The target is a probable nicotinate-nucleotide adenylyltransferase from the Bacteroidota/Chlorobiota group.

Target sequence: MKTNIGLFGGAFDPIHLGHVAVVDSLLHHPELDEVWVVPTFHPSHRDKATIPFDDRVRLCETVFRDAPKVKVQALEKYLPPPSYTLKTLEFLQNEHPDYDFILCMGEDSARSLHQWFGYEQIIEKHRIFVAQRSESHKSDYDSDVRFHIEVIDHPMIDISSTESRERIVMHKALDEFLPEPVLTYLKEHPTLFH

Starting nanobody sequence: QVQLQESGGGLVQAGGSLRLSCAASGTSFRILSMGWYRQAPGKEREFVATINSKGGTNYADSVKGRFTISRDNAKNTVYLQMNSLKPEDTAVYYCAVYDIRKGRYSYWGQGTQVTVSS

Computed backbone of the complex, before any changes:
């Protein structure tokens, strides 16, 4: 009846192999028809993103250009700041009344989900999938969150955008953590992380 | 480096069936997702079906209900059962292995021809 869209938001500053693994797991989930990757315009964890928004979108598009049923959505730059997930969901649902948007996230986001703006509205109106490493357990989440999420096992690449940025600054082995388009981008922008 | 060996293509009458197989070898890295793409003459290569290491599947709309993808993880082998074949299914079928470092399917076989006659 309705098309089920997995909505995977994040700063993607930069996109890393953990994100790529989550998207691949979502693409093989029996209840999802498509996966929409939504870079955040104003990431909430710091004053501003290191990589410009349009570049983060383009990197995501390059990484997923051959992936079946993945769409990258630059929509948050057209929404009023701050970039709240509830507002993104409300906009998408109004634009696509015949779709169901399922909110998809990693473990770190799930641990803070109960603190998100509009948390109660989100859990009332949207199913929530959490991509979780097989060694992790639901007991790692807030007790209320545990009742409102559905866990998806995914490959064990456990990297954050913060760790990726730290490794870039420290010149550590990046090919274990970053997709090839991001490595190419960093070579073209060697002073970005000063 | 991943080596991919495809088999099972051929000529078949419309309404018939074929089973493709593809074995992956030559690498120690864990293969997460495998699948099939196809290319008809004069057209771009298109997605057919993929399967992850946990058995989750993804199908192109044009083949859903007629094709079944399956996998033997111990042998790193993927199969495509193609039923109710149509002339429109005529193409070179390529086995593909997902490369997480690139975020896409980047290891490809040589291809096997499937021809569906009316």
């Amino acid at each position: 009846m309705k098309t089920n869209i997995g909505l995977f938001g994040g700063a993607f500053d930069p996109i890393h192999l953990g994100h790529v693994a989550v998207v691949d797991s979502l693409l093989h989930h029996p209840e999802l028809d498509e996966v929409w990757v939504v870079p955040t315009f104003h990431p909430s964890h710091r004053d501003k993103a290191t990589i410009p928004f349009d570049d983060r979108v383009r990197l995501c598009e390059t990484v997923f250009r051959d992936a079946p049923k993945v769409k990258v959505q630059a929509l948050e730059k057209y929404l009023p700041p701050p970039s709240y997930t509830l507002k993104t969901l409300e906009f998408l649902q109004n634009e696509h009344p015949d779709y169901d948007f399922i909110l998809c996230m990693g473990e770190d986001s799930a641990r803070s989900l109960h603190q998100w703006f509009g948390y109660e509205q989100i859990i009332e109106k949207h199913r929530i999938f959490v991509a979780q490493r097989s060694e992790s357990h639901k007991s790692d989440y807030d007790s209320d969150v545990r009742f409102h999420i559905e866990v998806i096992d995914h490959p064990m690449i456990d990297i954050s955008s913060t760790e990726s940025r730290e490794r870039i600054v420290m010149h550590k082995a990046l090919d274990e953590f970053l997709p090839e388009p991001v490595l190419t981008y960093l070579k073209e922008h060697p002073t970005l992380f000063h | 480096q991943v080596q991919l060996q495809e088999s099972g293509g051929g000529l078949v009458q419309a309404g018939g069936s074929l089973r493709l197989s593809c074995a992956a070898s030559g690498t120690s890295f864990r293969i997460l997702s495998m699948g099939w793409y196809r290319q008809a003459p004069g057209k771009e290569r298109e997605f057919v079906a993929t399967i992850n290491s946990k058995g989750g599947t993804n199908y192109a709309d044009s083949v859903k209900g007629r094709f079944t993808i399956s996998r033997d993880n111990a042998k790193n082998t993927v199969y495509l059962q193609m039923n109710s074949l149509k002339p429109e299914d005529t193409a070179v079928y390529y086995c593909a292995v997902y490369d997480i470092r690139k975020g896409r399917y980047s290891y490809w076989g040589q291809g096997t021809q499937v021809t569906v006659s009316s």

All structures and outcomes here are computed predictions, with no binding measured.

The first variant makes the change Arg104Ala in the binder's CDR3, where the arginine rests against target Asp66 and close to target Arg65. The modelled interface improves greatly, and this becomes the current lead. Ala104 only grazes target Thr62, Val63 and Arg65, while binder Asn52 and Tyr98 gain hydrogen bonds to target Asp24 and the Val63 backbone, respectively. Relief of repulsion between the two arginines is the likely benefit.

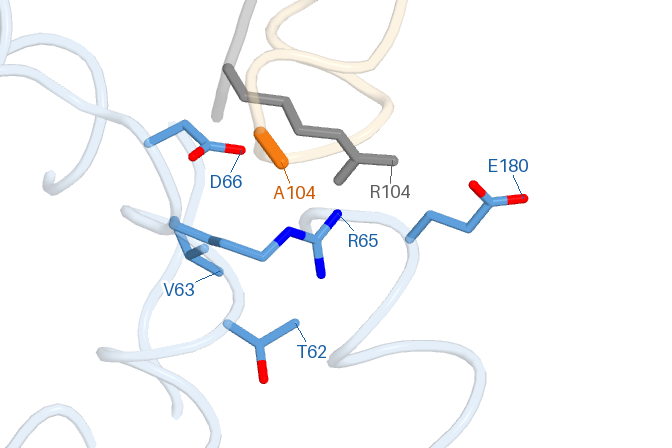
Arg104Ala beside target Arg65 and Asp66, with the old side chain gray, the new one orange and target residues blue. Here and below, any dashes link polar atoms that lie close in one sampled model; some don't hold up in repeat predictions, and the text doesn't count them.

Asn52Ser, Thr57Ser and Asn58Phe alter CDR2. Asn52 hydrogen-bonds to target Asp24 and lies against His28, which Thr57 brushes, and Asn58 hydrogen-bonds to target Lys69 and the Leu27 backbone. This combination is expected to reduce affinity sharply. Both serines stay by His28, and Phe58 leans on target Pro68 and Lys69. The asparagines' hydrogen bonds disappear, as does a salt bridge from binder Asp61 to Lys69, and the ring probably cannot compensate.

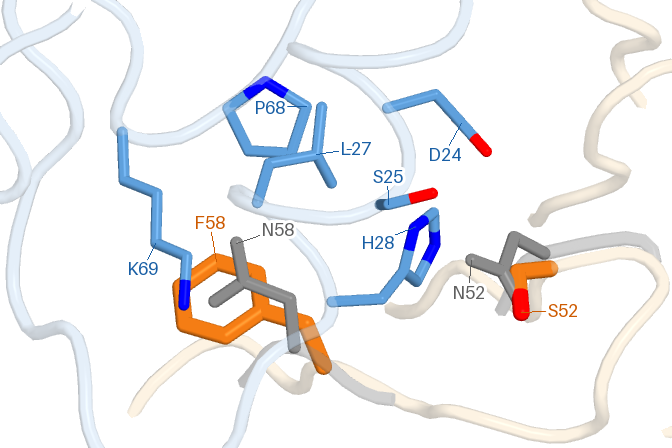
Asn58Phe and Asn52Ser with target Asp24, His28, Pro68 and Lys69.

Tyr98Thr replaces a CDR3 ring that touches target Val20 and hydrogen-bonds to the Val63 backbone. The modelled interface deteriorates badly. Thr98 makes no lasting contact, which suggests that it is too short to reach the target's helices.

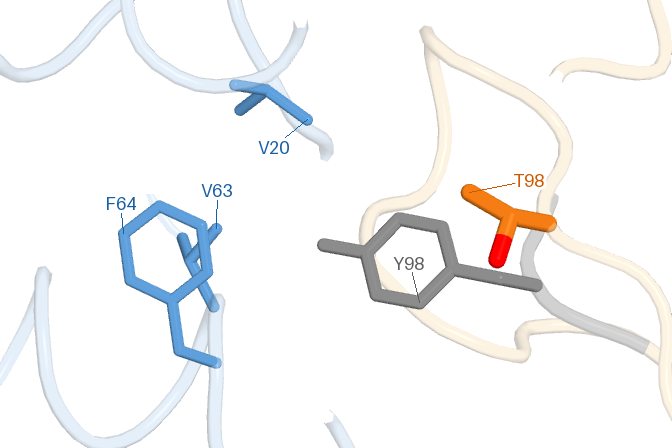
Tyr98Thr with target Val20, Val63 and Phe64.

Asn52Thr and Asn58Ala replace the asparagines bonded to target Asp24, Leu27 and Lys69, while Gly103Pro alters a CDR3 glycine that skims target Thr62, Val63, Phe64 and Pro179. A large reduction in affinity is expected. The binder cannot be placed reliably, so contacts offer no explanation, although proline could restrict the loop's shape.

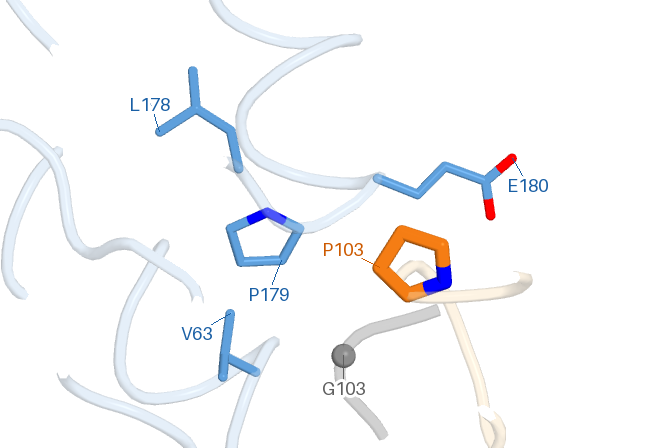
Gly103Pro, overlaid on the earlier design's pose, with target Val63, Pro179 and Glu180.

The next variant combines Ser33Lys in CDR1 with Ile100Thr and Tyr105Pro in CDR3. Ser33 hydrogen-bonds to target Asp24, Ile100 sits against target Leu17 and Val20, and Tyr105 meets target Asp66 and Ala67. Together the changes are expected to reduce affinity greatly. No dependable binding geometry emerges. Crowding by lysine, lost hydrophobic contact and a backbone strained by proline are all possible causes.

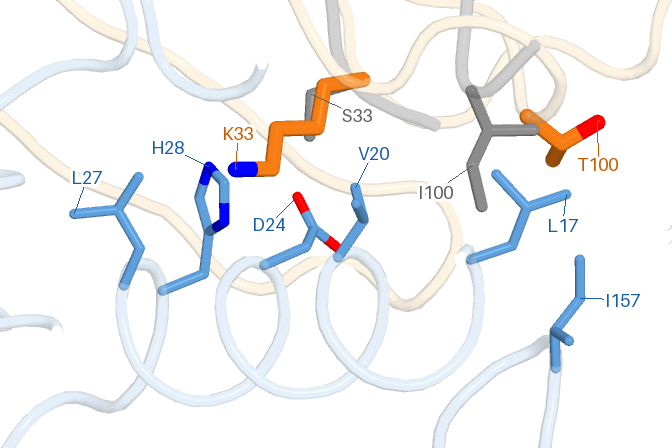
Ile100Thr and Ser33Lys, overlaid on the earlier design's pose, with target Leu17, Val20 and Asp24.

Lys54Ser in CDR2 comes with Asp99Asn and Gly103Val in CDR3. Lys54 only brushes target His154, Asp99 has no steady partner, and Gly103 sits loosely by target Val63, Phe64 and Pro179. The modelled interface improves, and all three changes enter the current lead.

Val103 nestles against target Val20, Val63, Phe64 and Pro179, whereas Ser54 and Asn99 make little or no contact. Filling this hydrophobic patch is the likeliest benefit, though it is not tested alone. The binder also shifts, giving up framework contacts with target Asp66 and Pro68. Its Leu32 now meets target Pro155, its Tyr98 rests on target Asp24, and its Thr57 forms a backbone hydrogen bond with target His28.

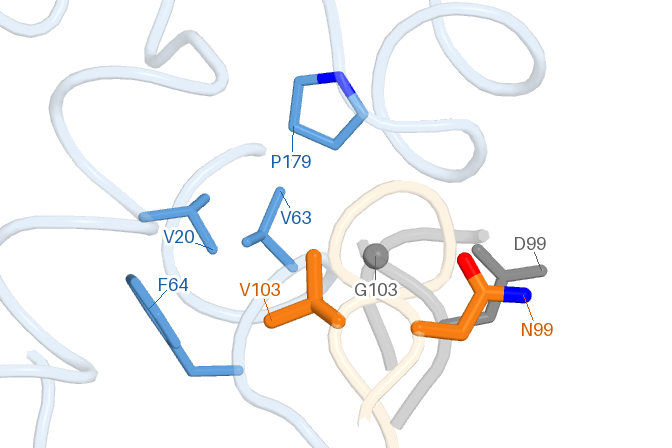
Gly103Val and Asp99Asn with target Val20, Val63, Phe64 and Pro179.

Arg101Lys exchanges a CDR3 residue that hydrogen-bonds to the backbones of target Asp175 and Glu180. Predicted affinity is essentially unchanged, so the current lead keeps arginine. Lysine preserves both bonds and adds contacts with target Leu17 and Leu178. Either long, positive side chain seems to serve, perhaps partly because the Glu180 bond uses only main-chain atoms.

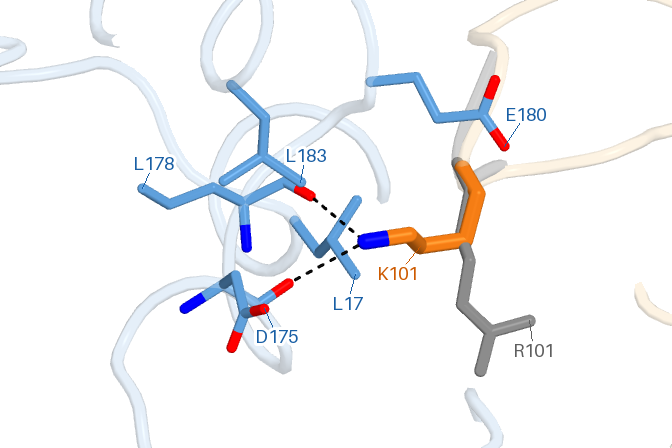
Arg101Lys with target Leu17, Asp175, Leu178 and Glu180.

Ser54Gln and Asn58Ala return to CDR2. Ser54 hardly reaches target Asp153, while Asn58 lies against target Leu27 and His28 and hydrogen-bonds to Lys69. The pair is expected to enhance affinity and joins the current lead. Gln54 settles against Asp153, and Ala58 keeps only faint contact with Leu27 and His28. Glutamine's reach may help, or alanine may ease the fit. Either way, the Lys69 bond appears dispensable in this pose.

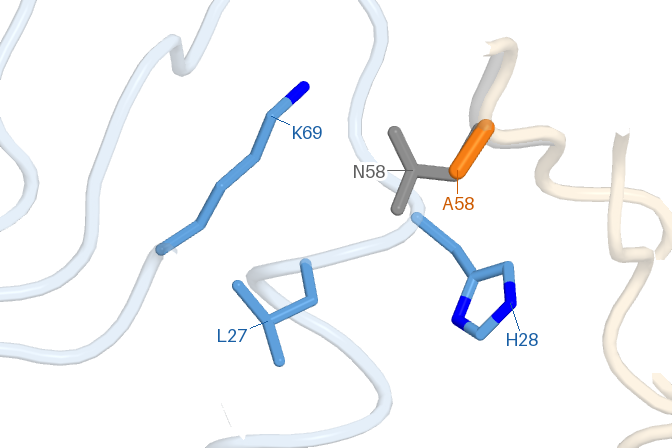
Asn58Ala with target Leu27, His28 and Lys69.

Gln54Gly, Tyr98Phe and Val103Gly change the residues touching target Asp153, Asp24 and the patch around Phe64, respectively. The modelled interface deteriorates markedly. Phe98 still meets Asp24 and also touches target Val20, but the glycines make almost no contact, and binder Lys102 loses its salt bridge to target Glu180. Lost packing and looser loops seem likelier causes than the missing tyrosine hydroxyl.

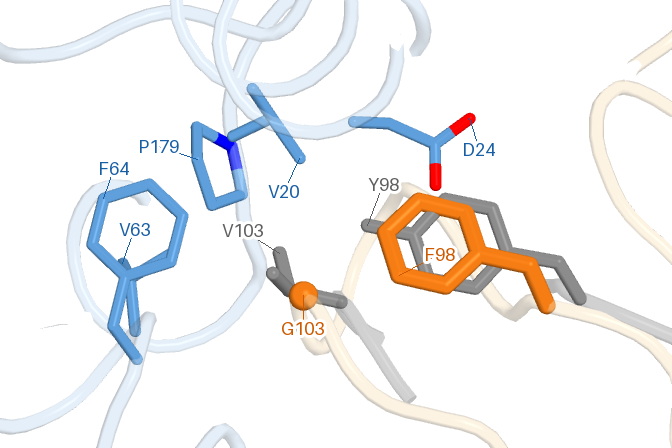
Val103Gly and Tyr98Phe with target Val20, Asp24, Val63, Phe64 and Pro179.

Ile100Arg replaces the CDR3 side chain resting on target Val20 and Ala21. It is expected to reduce affinity severely. The binder's placement becomes uncertain, plausibly because a long, charged side chain is hard to bury against this nonpolar stretch of helix.

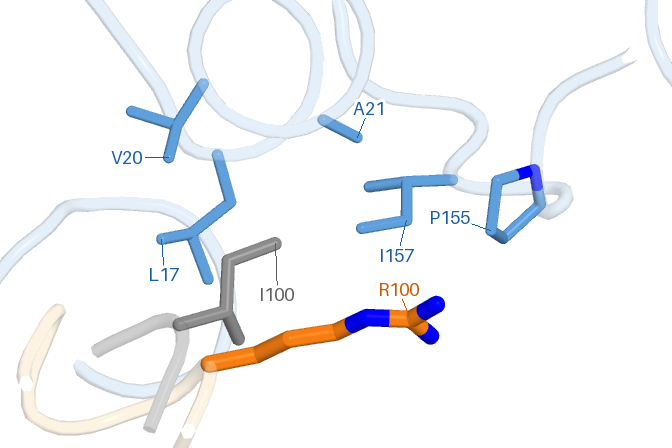
Ile100Arg, overlaid on the earlier design's pose, with target Leu17, Val20, Ala21 and Ile157.

Ser33Ala and Asn52Gln alter the serine bonded to target Asp24 and the asparagine lying on target His28. Here the modelled interface deteriorates. Ala33 makes only glancing contact, while Gln52 hydrogen-bonds to target Asp24 and Ser25. These new bonds apparently do not offset the loss of the serine's bond and of binder Tyr98's contact with Asp24.

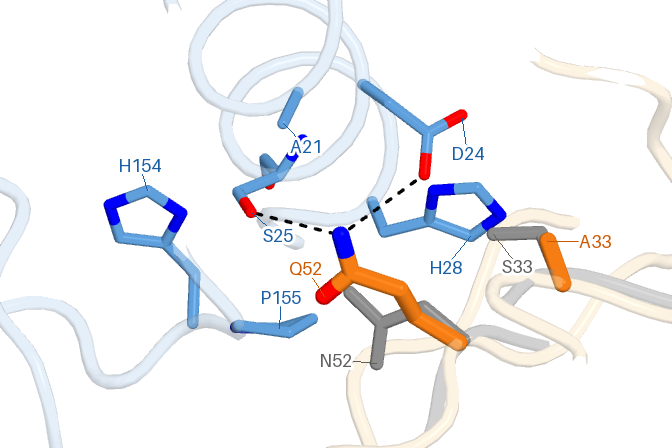
Asn52Gln and Ser33Ala with target Asp24, Ser25 and His28.

Another variant carries Gln54Lys, Ala58Asn and Val103Ala. Gln54 touches target Asp153, Ala58 grazes target Leu27 and His28, and Val103 covers the hydrophobic patch. The changes are expected to reduce affinity. Lys54 forms a salt bridge with Asp153 and Asn58 regains its bond to target Lys69, but Ala103 reaches only Val63 and Phe64 of the patch, and binder Lys102 loses its salt bridge. The CDR3 losses probably outweigh the polar gains.

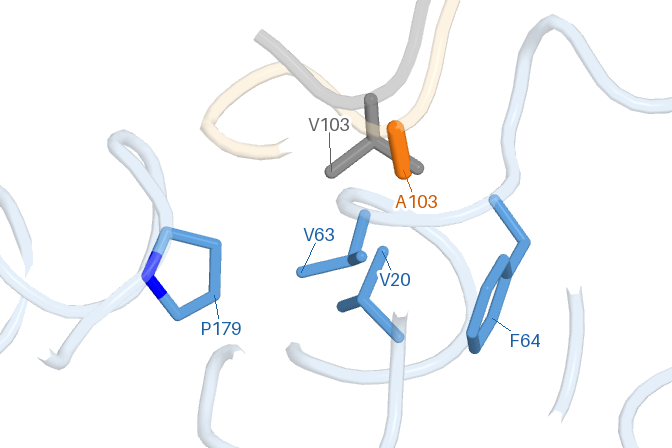
Val103Ala with target Val20, Val63, Phe64 and Pro179.

Ser33Gly and Ser53Ala replace two serines, the first bonded to target Asp24 and the second, in CDR2, just brushing target Pro155. A steep deterioration of the modelled interface follows. Neither new residue holds a contact, and binder Thr57 loses its backbone bond to target His28. The missing hydroxyl at position 33 is again a suspect, possibly compounded by glycine's flexibility.

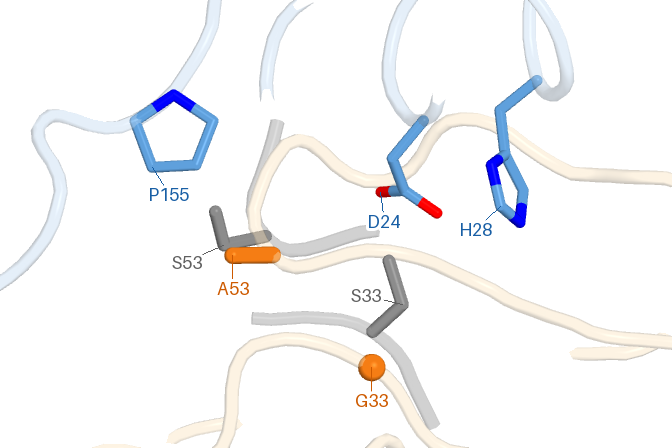
Ser33Gly and Ser53Ala with target Asp24, His28 and Pro155.

With Ser33Val and Gln54Met, the partners of target Asp24 and Asp153 become nonpolar. This is expected to reduce affinity substantially. Val33 rests on target His28, Met54 spreads over target Asp153, His154 and Pro155, and binder Tyr98 loses its contact with Asp24. Valine cannot replace the serine's hydrogen bond, which probably matters more than the added packing.

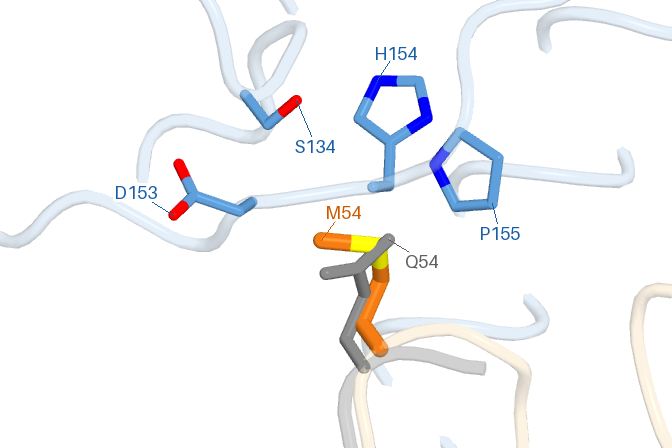
Gln54Met with target Asp153, His154 and Pro155.

Ser53Asp, Tyr98Leu and Lys102Arg come next. Ser53 skims target Pro155, Tyr98 lies on target Asp24, and Lys102 pairs with target Glu180. The modelled interface deteriorates greatly. Arg102 keeps the salt bridge, but Asp53 finds no partner and Leu98 scarcely reaches Asp24. The binder shifts, parting its Ile100 from target Ala21 and its Val103 from target Val20. As with threonine at position 98, losing the aromatic ring may be responsible.

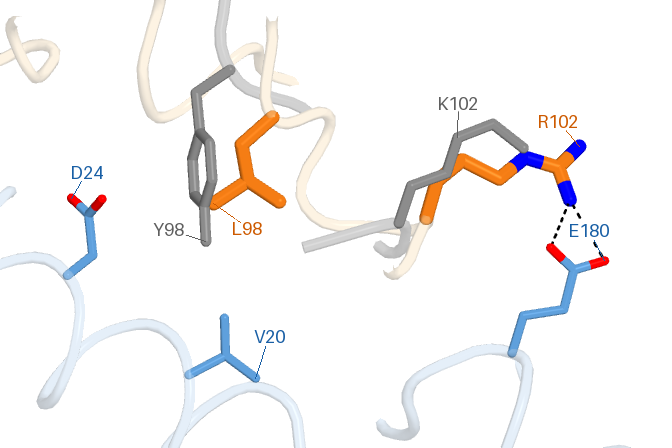
Lys102Arg and Tyr98Leu with target Val20, Asp24 and Glu180.

Gln54Ser, Ile100Leu and Lys102Arg affect three contacts with the target: at Asp153, at Val20 and Ala21, and at Glu180. Reduced affinity is expected. Ser54 touches only lightly, Leu100 adds target Leu17 and Ile157 to its neighbors, and Arg102 retains the salt bridge without lying against Glu180. Looser packing at positions 54 and 102 may contribute, but the contacts single out no cause.

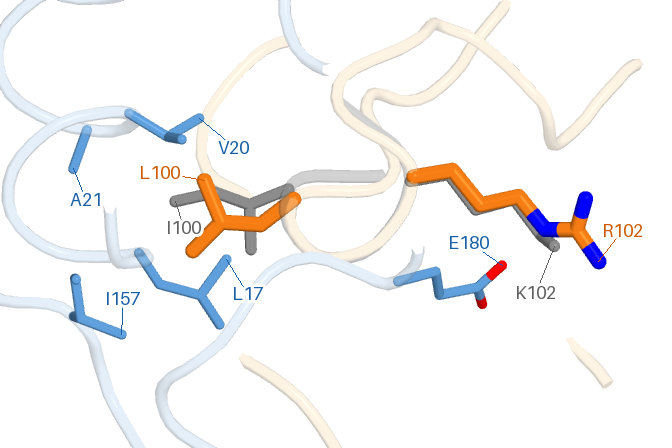
Ile100Leu and Lys102Arg with target Leu17, Val20, Ala21, Ile157 and Glu180.

Thr50Ser, Gln54Thr and Tyr59Glu all fall in CDR2. Thr50 hydrogen-bonds to target His28, Gln54 meets target Asp153, and Tyr59 grazes target Lys69. The modelled interface is about as good as before, and the current lead stands. Each new residue reproduces its predecessor's contact, which likely explains the tolerance.

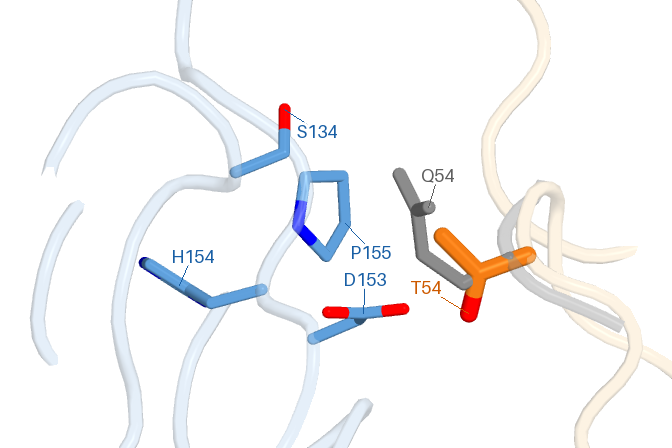
Gln54Thr with target Asp153, His154 and Pro155.

The best design overall carries Lys54Gln, Asn58Ala, Asp99Asn, Gly103Val and Arg104Ala, which together are expected to enhance affinity greatly over the starting nanobody.

Final sequence: QVQLQESGGGLVQAGGSLRLSCAASGTSFRILSMGWYRQAPGKEREFVATINSQGGTAYADSVKGRFTISRDNAKNTVYLQMNSLKPEDTAVYYCAVYNIRKVAYSYWGQGTQVTVSS

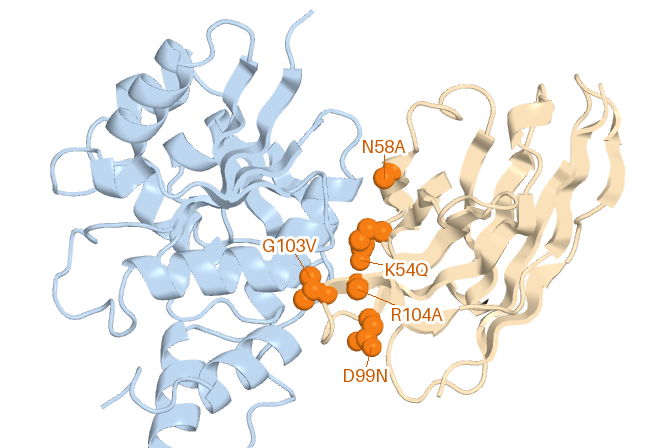
The final complex, with the target pale blue, the binder pale orange and side chains that differ from the start shown as orange spheres.

Against this target, the predictions favor a CDR3 that lays hydrophobic side chains on the helices: isoleucine at 100 on target Val20 and Ala21, valine at 103 among target Val20, Val63, Phe64 and Pro179, and an aromatic ring at 98 by target Asp24. Positive charge suits binder position 101, which bonds to the target backbone, and position 102, which pairs with target Glu180. Position 104, near target Arg65, fares better small and neutral.

In CDR1 and CDR2, the predictions favor serine at 33 to hydrogen-bond with target Asp24. Around target His28 they favor a small hydroxyl-bearing residue at 50, asparagine at 52 and a backbone bond from 57, while glutamine or threonine at 54 suits target Asp153. Binder Arg30 and Leu32, never varied, add contacts with the target's Met156 backbone and Pro155.

The predictions disfavor arginine at 100 or 104 and loss of the ring at 98. Variants that replace Ser33, shrink Val103 or put proline in CDR3 also fare poorly, though each carries other changes too. Extra contacts at the edge of the interface are not predicted to make up for losses at its center.